# A minibinder against the strand edge of THEM4

An exposed β-strand poses a particular chemical problem. Its backbone offers hydrogen bonds that many peptides could satisfy, so a selective partner must also complement the charged and nonpolar side chains around it. On acyl-coenzyme A thioesterase THEM4, such a strand lay beside a helix and several loops, and a 66-residue minibinder had to fit them together.

Target sequence: MGFMDYEDDQMCFVCGKQNADGLHLHFEMIGDDRIRTEFTPPKRFQGWKDILHGGIIATILDEVMVNGAYLRNIHAVTTKLEMRLRRPAAIGARLIFYGQIIKQDTRTVTTKAWAEQEDGTIVAEATGLLMKV

Starting binder: SHNYDVEIVIEFKFSKDLKSFIGTLYIDGEVKAILIGKAKTKEITLRKSEEAKHEFLRMLFYLIKV

In silico complex, binder last:
């Protein structure tokens, strides 16, 4: 079974409805190039005391870039992920994640992502290079 | 980590059949880890390969606590 005949069993950690341990994030598509989701970190995802684990932030940033492409029928894999964790994100404080397609050519998609606190402060940002498959 | 404004780069090389990948993790320009993701069944899909990537990202960052 190749990727063109794939089955989505809803077990994705970020958005899968069937993954009991997942984040169950809901995504809003905005225009033709942007996607948005919200996440209020529960304590079980802390790294240092009461600070959201950087790995969870990285995972959501990657997902808003990949899923932003996937929901537009662009099937691609991440070949390079660059990110900066600029500020701590507190457990219990709502975050808003955005993904955006910057450009697309025959083989690749260039994307960016970022996470904001409610007041607009950037806590993390990323760029992704995706290869179409 | 008590150091903020951390730069993280991960480069992924996927196999032709998309059932496996090798990833290289850089933190502030230094190689910190080599990641290997593999499908555990014959019928892995692109979505399952991406899910394996997510699991490795979470596990790696959990171990190094950035």
């Amino acid at each position: 079974m190749g990727f063109m005949d794939y089955e989505d069993d809803q077990m994705c950690f970020v958005c899968g409805k069937q993954n009991a341990d997942g984040l169950h994030l809901h995504f809003e598509m905005i225009g033709d190039d942007r996607i948005r989701t919200e996440f209020t970190p529960p304590k079980r995802f802390q790294g240092w005391k009461d600070i959201l684990h950087g790995g969870i932030i990285a995972t959501i940033l990657d997902e808003v870039m990949v899923n932003g492409a996937y929901l537009r029928n662009i099937h691609a894999v991440t070949t390079k992920l660059e990110m900066r964790l600029r500020r701590p994100a507190a457990i219990g404080a709502r975050l808003i994640f955005y993904g955006q397609i910057i450009k697309q050519d025959t083989r690749t998609v260039t994307t960016k992502a970022w996470a904001e606190q409610e007041d607009g402060t950037i806590v993390a940002e990323a760029t992704g290079l995706l290869m179409k498959v | 980590s008590h150091n903020y404004d951390v730069e993280i780069v991960i480069e992924f090389k996927f196999s032709k059949d998309l059932k496996s990948f090798i990833g290289t993790l850089y933190i502030d320009g230094e190689v910190k880890a080599i990641l290997i993701g593999k499908a555990k069944t014959k019928e892995i899909t692109l979505r399952k390969s991406e899910e394996a990537k997510h699991e490795f990202l979470r596990m790696l960052f959990y171990l190094i606590k950035v």

All structures and changes in binding described here were computed, and none was checked by experiment. In the starting model, the binder's first strand paired with target residues T79 to L85, while its helix lay against the target helix carrying D62. Each variant was made from the best design so far, the incumbent, and compared with it. Substitutions always refer to binder residues.

## 1. Y62K

Y62, in the binder's helix, was joined to target H53 by a hydrogen bond involving the backbone. With Y62K in place, the binder was predicted to bind about as well as before, and the starting design remained the incumbent. The lysine found no lasting partner, which suggested that the original contact contributed little.

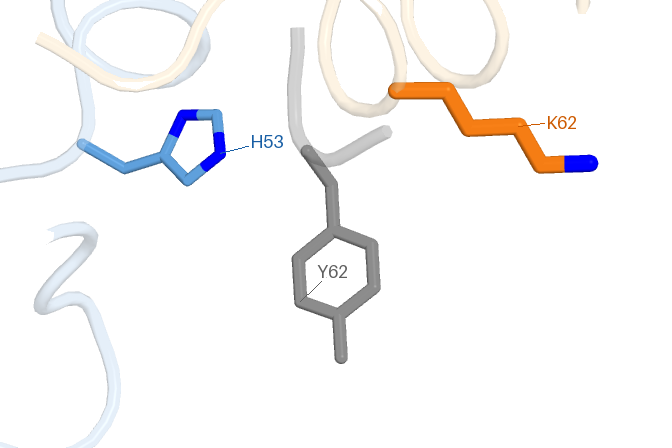
Y62K near target H53, with the old side chain in gray, the new one in orange and target residues in blue. Here and below, any dashes link polar atoms that lie close in one sampled model; the text counts only contacts that most of the models share.

## 2. E7R

E7, on the binder's first strand, formed a salt bridge with target R84. Carrying E7R, the binder was expected to bind much like the incumbent, which stayed. The arginine packed against R84 despite their like charges, and binder D5 lost its backbone hydrogen bond to target L85. The salt bridge was apparently dispensable, as solvent-exposed ion pairs often are.

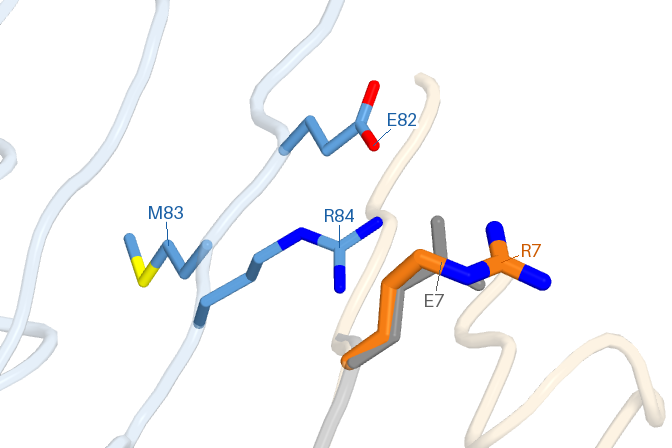
E7R beside target E82, M83 and R84.

## 3. E7R/L46Y

The same charge reversal at E7, the partner of target R84, was combined with a substitution at helical L46, which rested on target F3, H75 and V133. In comparison to the incumbent, this variant showed a predicted gain in affinity, and both substitutions were carried forward.

The binder shifted, with R7 only grazing the target strand. Y46 packed against target Y70, H75, A76, V77 and V133 and hydrogen-bonded to H75, while binder I34 and I36 paired their backbones with target G2. Because E7R alone had been neutral, the tyrosine was the likelier cause, its broad ring and hydroxyl suiting a partly polar patch.

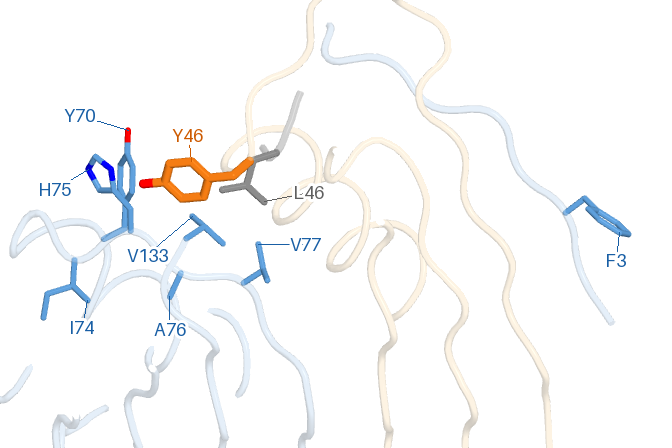
L46Y among target F3, Y70, H75, A76, V77 and V133.

## 4. K65P

K65, in the binder's C-terminal loop, lay against target W48. The predicted effect of K65P was stronger binding, and the variant became the incumbent. Proline only brushed W48, but binder F61 gained contact with target H53 and binder I64 with target G54, while other nearby contacts lapsed. Proline restricts backbone rotation, so it may have held the tail in a favorable shape.

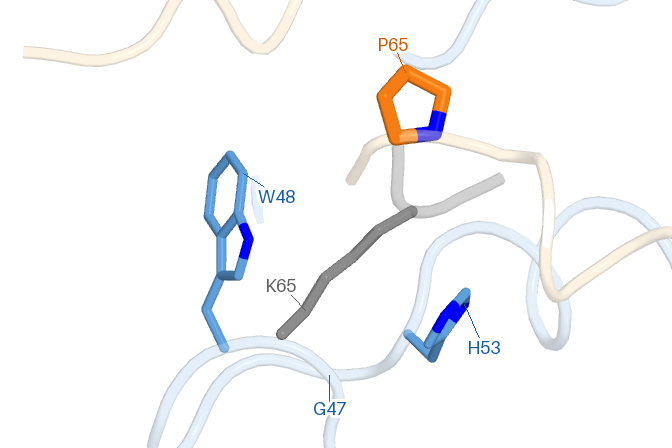
K65P near target G47, W48 and H53.

## 5. V6Y

V6, at the start of the binder's first strand, made a backbone hydrogen bond with target L85. V6Y weakened binding in the model and was not kept. The tyrosine preserved that bond and added packing on L85, but the binder moved and its E50 lost contact with target V77 and T78. Accommodating the rigid ring may have cost more elsewhere than it gained locally.

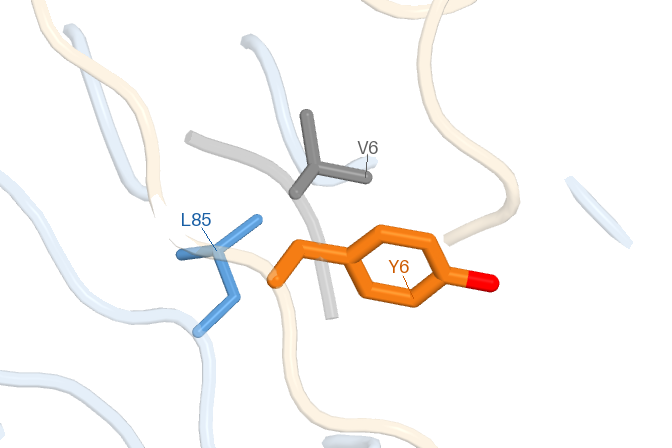
V6Y beside target L85.

## 6. R7L/A33L

R7 lay against target R84, whereas A33, on the binder's third strand, had no regular target contact. With R7L/A33L in place, the binder was predicted to bind less well, and the incumbent stood. L7 packed on target E82 and R84, and L33 remained out of contact. The binder shifted, breaking the backbone bond between its V6 and target L85. Poorer strand pairing could explain the loss, but neither substitution could be singled out.

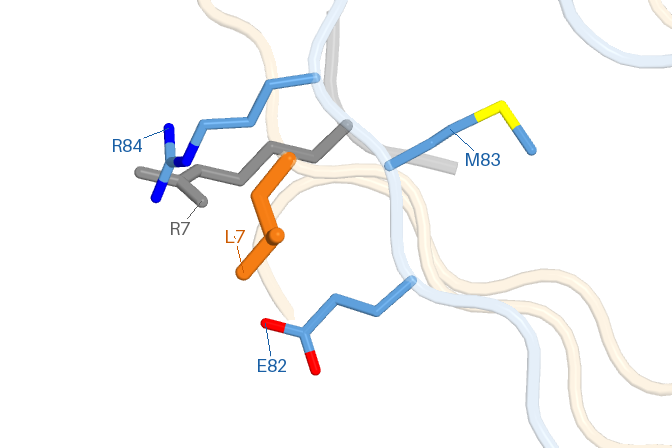
R7L beside target E82, M83 and R84.

## 7. L60E

L60, in the binder's helix, made no persistent contact with the target. Carrying L60E, the binder was expected to bind far worse than the incumbent, and the variant was dropped. No reliable bound arrangement emerged, leaving no new contacts to interpret. If the leucine supported the binder's own core, a charge there could have disturbed the fold.

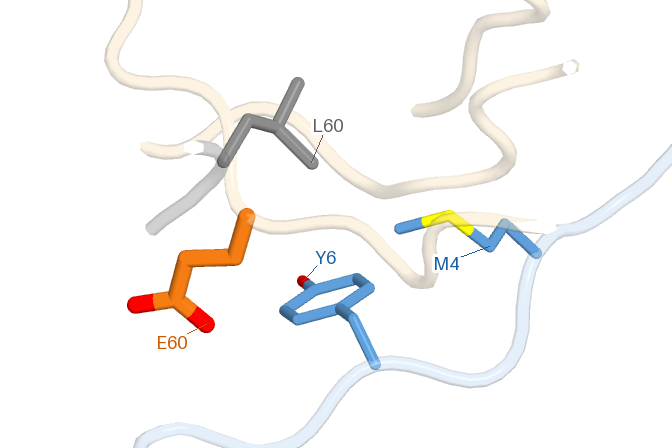
L60E near target M4 and Y6, with the variant superimposed on the earlier design's pose.

## 8. R47Y

R47, in the binder's helix, packed against target Y70. Relative to the incumbent, R47Y brought a large predicted loss of affinity and was set aside. In the shifted complex, the tyrosine lay on target Y6, and neighboring binder Y46 lost target H75. The target's N-terminal segment is rich in acidic residues and may have suited a flexible cation better than a ring, although the arginine had shown no salt bridge in the incumbent.

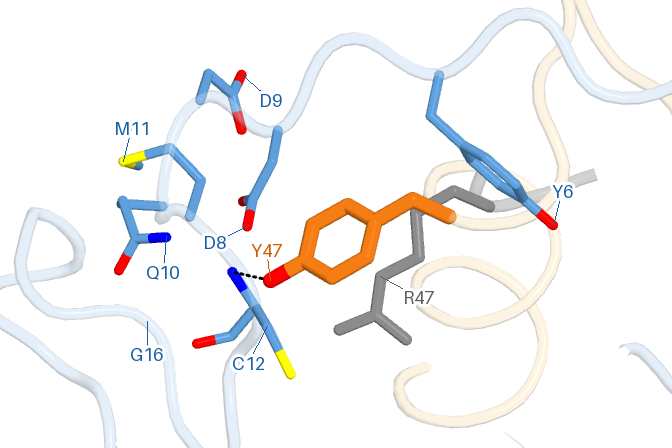
R47Y near target Y6, D8, D9 and C12, with the old binder superimposed on the new pose.

## 9. R58L

R58, farther along the binder's helix, rested on target F13. The computed effect of R58L was much weaker binding, so arginine was retained. Leucine touched both target F13 and I56, seemingly a good nonpolar match. However, the binder moved, separating its I10 from target L81 and its E50 from target V77. The local contacts did not explain the size of the loss.

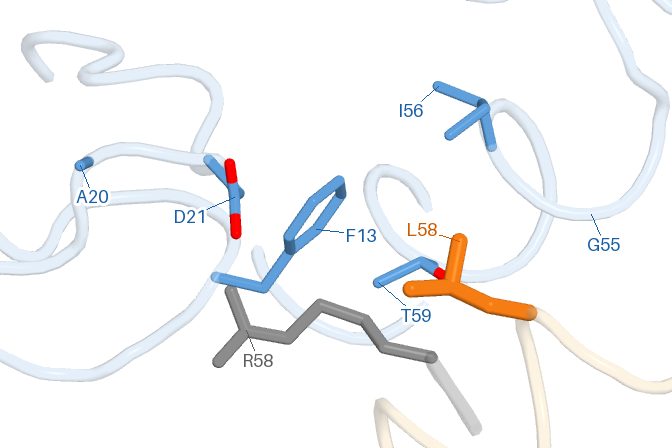
R58L near target F13, I56 and T59.

## 10. Y4S

Y4, in the binder's N-terminal loop, lay across target L85, R86, R87 and P88. Y4S made predicted binding far weaker and was discarded. Serine scarcely reached L85 and R86, and the binder shifted, bringing its E50 near the like charge of target D62. An aromatic ring can cover proline and the aliphatic stems of arginines, and losing that surface probably loosened this end of the interface.

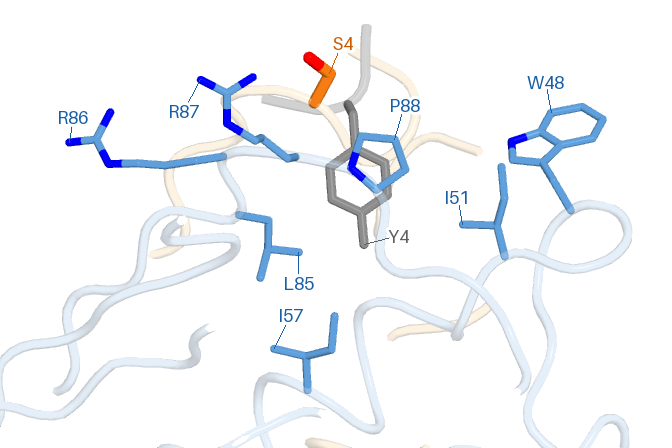
Y4S beside target L85, R86, R87 and P88.

## 11. R47W

Helical R47, which lay on target Y70, was this time replaced by tryptophan. With R47W in place, the binder was modelled as binding worse, and the incumbent was unchanged. The indole made only a glancing contact with target E7, and the displaced binder lost the packing of its Y46 on target H75 and V133. Tryptophan was less damaging than the smaller tyrosine, so bulk alone was an unlikely explanation. Both had removed the charge and flexibility of arginine.

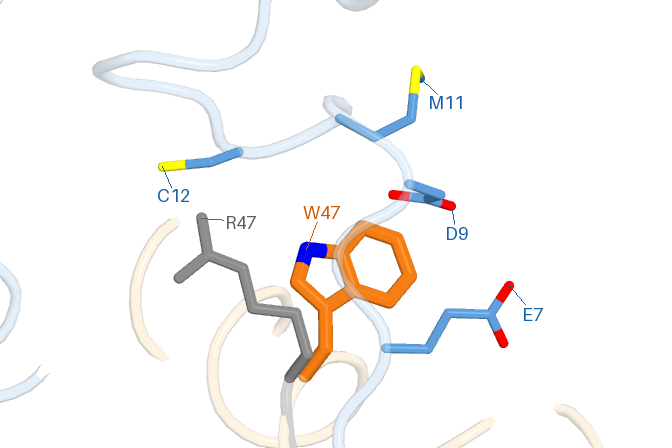
R47W near target E7, D9, M11 and C12, with the old binder superimposed on the new pose.

## 12. I34F/L35I

On the binder's third strand, I34 grazed target M1 and G2, and L35 packed on target M4. Carrying I34F/L35I, the binder was predicted to bind less tightly than the incumbent, and the pair was not adopted. Neither new side chain held a target contact, and binder E50 approached the like-charged target D62. Losing touch with the target's N-terminus may have mattered, but the effects of the two substitutions could not be separated.

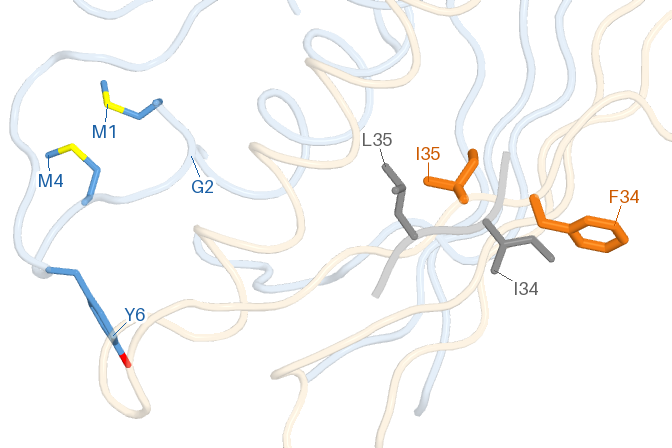
I34F/L35I near target M1, G2, M4 and Y6.

## 13. L63K

L63, near the end of the binder's helix, had no stable partner on the target. Compared with the incumbent, the L63K variant showed a large computed drop in affinity and was abandoned. Lysine found no partner either, yet the binder moved, its Y46 leaving target V133 and its E50 leaving target V77. As with L60E, the charge may have upset packing within the binder.

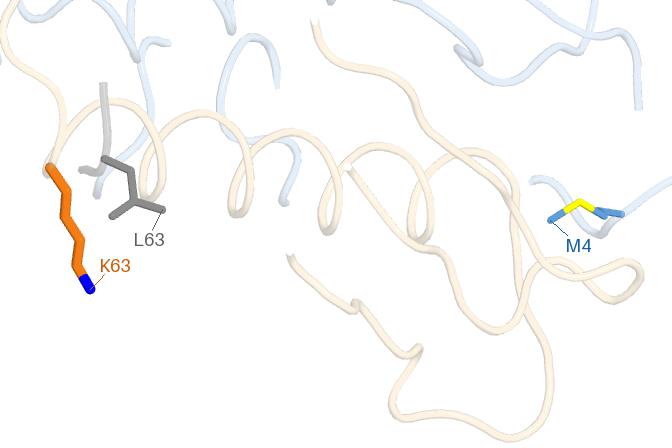
L63K near target M4.

## 14. I44E

I44, early in the binder's helix, also lacked a consistent target contact. The predicted effect of I44E was much stronger binding, and this variant became the incumbent.

Glutamate made no steady contact of its own, but the binder settled differently. Its F14 and Y46 gained packing on target M131, and P65 formed a backbone hydrogen bond with target W48, while F14 left target V77 and I36 left target F3. Acidic residues are often favorable near a helix's N-terminus, so the benefit may have been structural, though the contacts did not establish a cause.

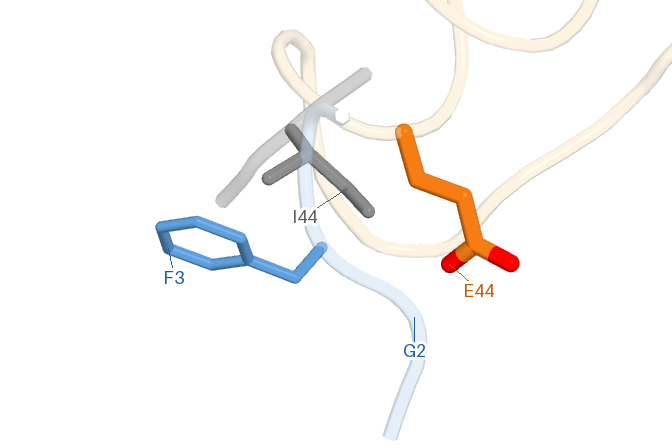
I44E near target G2 and F3, with the old binder superimposed on the new pose.

## 15. E11N

E11, on the binder's first strand, packed against target K80. E11N made no appreciable difference to predicted binding, and glutamate was kept. The shorter, neutral asparagine only skimmed target T79 and K80, suggesting that neither the charge nor the reach of E11 mattered much.

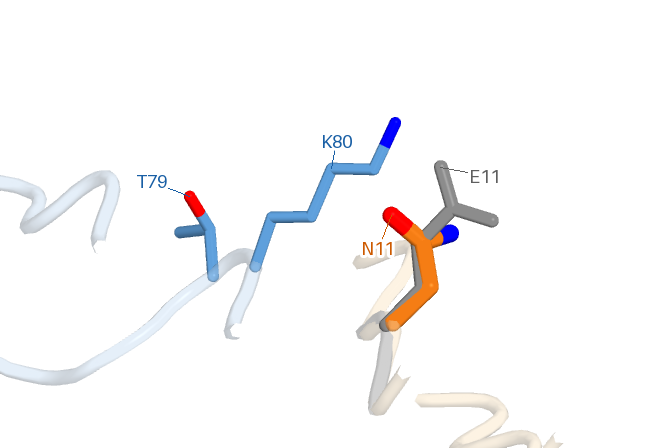
E11N beside target T79 and K80.

## 16. V6L

Binder V6 still paired its backbone with target L85. With V6L in place, the binder was expected to bind about equally well, and the incumbent stayed. Leucine kept the hydrogen bond and packed on L85, while binder R7 gained a salt bridge with target E82. Unlike tyrosine in an earlier incumbent, leucine fitted without displacing the binder. The position seemed to tolerate modest aliphatic growth without rewarding it.

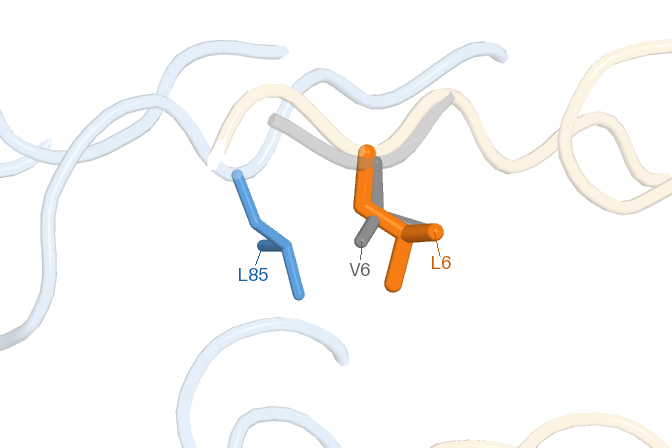
V6L beside target L85.

## 17. R7K/F12H

On the binder's first strand, R7 lay against target R84, and F12 both packed on target T79 and paired with its backbone. Carrying R7K/F12H, the binder was predicted to bind like the incumbent, and neither substitution was retained. K7 lightly touched target M83 and R84. H12 kept the backbone bond but lost the packing, and binder F14 now met T79. Preserved strand pairing plausibly accounted for the tolerance, although compensation between the substitutions could not be excluded.

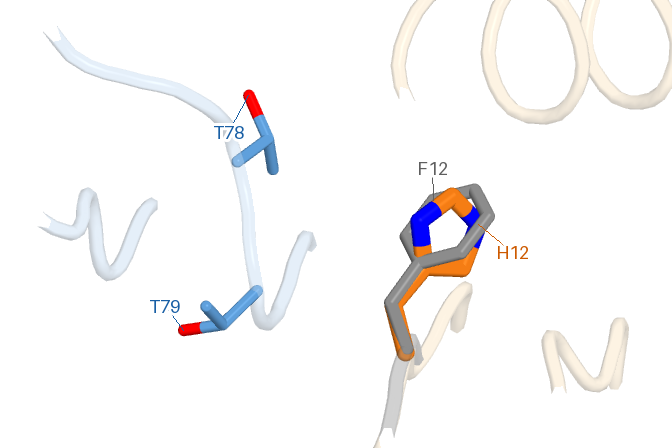
F12H beside target T78 and T79.

## What the predictions favored

The best design was variant 14, which carried E7R/I44E/L46Y/K65P. It had a confidently modelled interface and was predicted to bind far better than the starting binder.

Final binder: SHNYDVRIVIEFKFSKDLKSFIGTLYIDGEVKAILIGKAKTKEETYRKSEEAKHEFLRMLFYLIPV

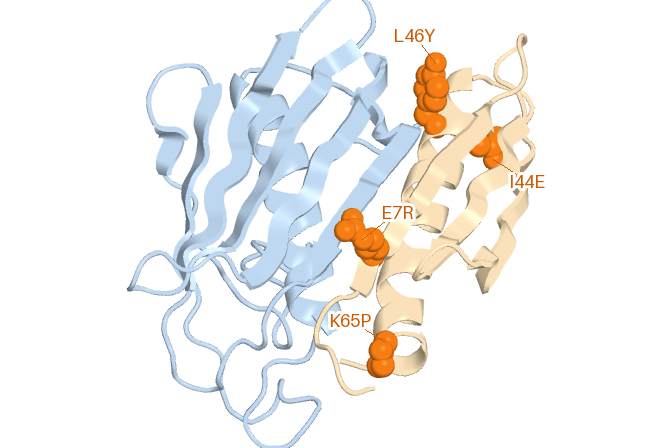
The final complex, with the target in pale blue, the binder in pale orange and the side chains that differ from the start as orange spheres.

The predictions favored a continuous strand pairing, with binder V6, I8, I10 and F12 bonded to the backbones of target L85, M83, L81 and T79. Nonpolar I8 and I10 added packing, while position 7 accepted either charge and position 11 a neutral amide. Tyrosine was preferred at binder position 4, over target L85 to P88, and apparently at 46, against target V77, M131 and V133.

Binder K53 supplied a positive charge for target D62, E50 bonded to the backbone of target T78, and F61 covered target H53, G55 and I56, although these positions were never varied. Proline at 65 suited the tail, and glutamate at 44 was strongly favored without touching the target steadily.

The models argued against shrinking binder Y4 to serine, placing aromatic rings at 6 or 47, exchanging R58 for leucine, and putting charges in place of L60 or L63. Added local contact was not enough where the rest of the interface slipped.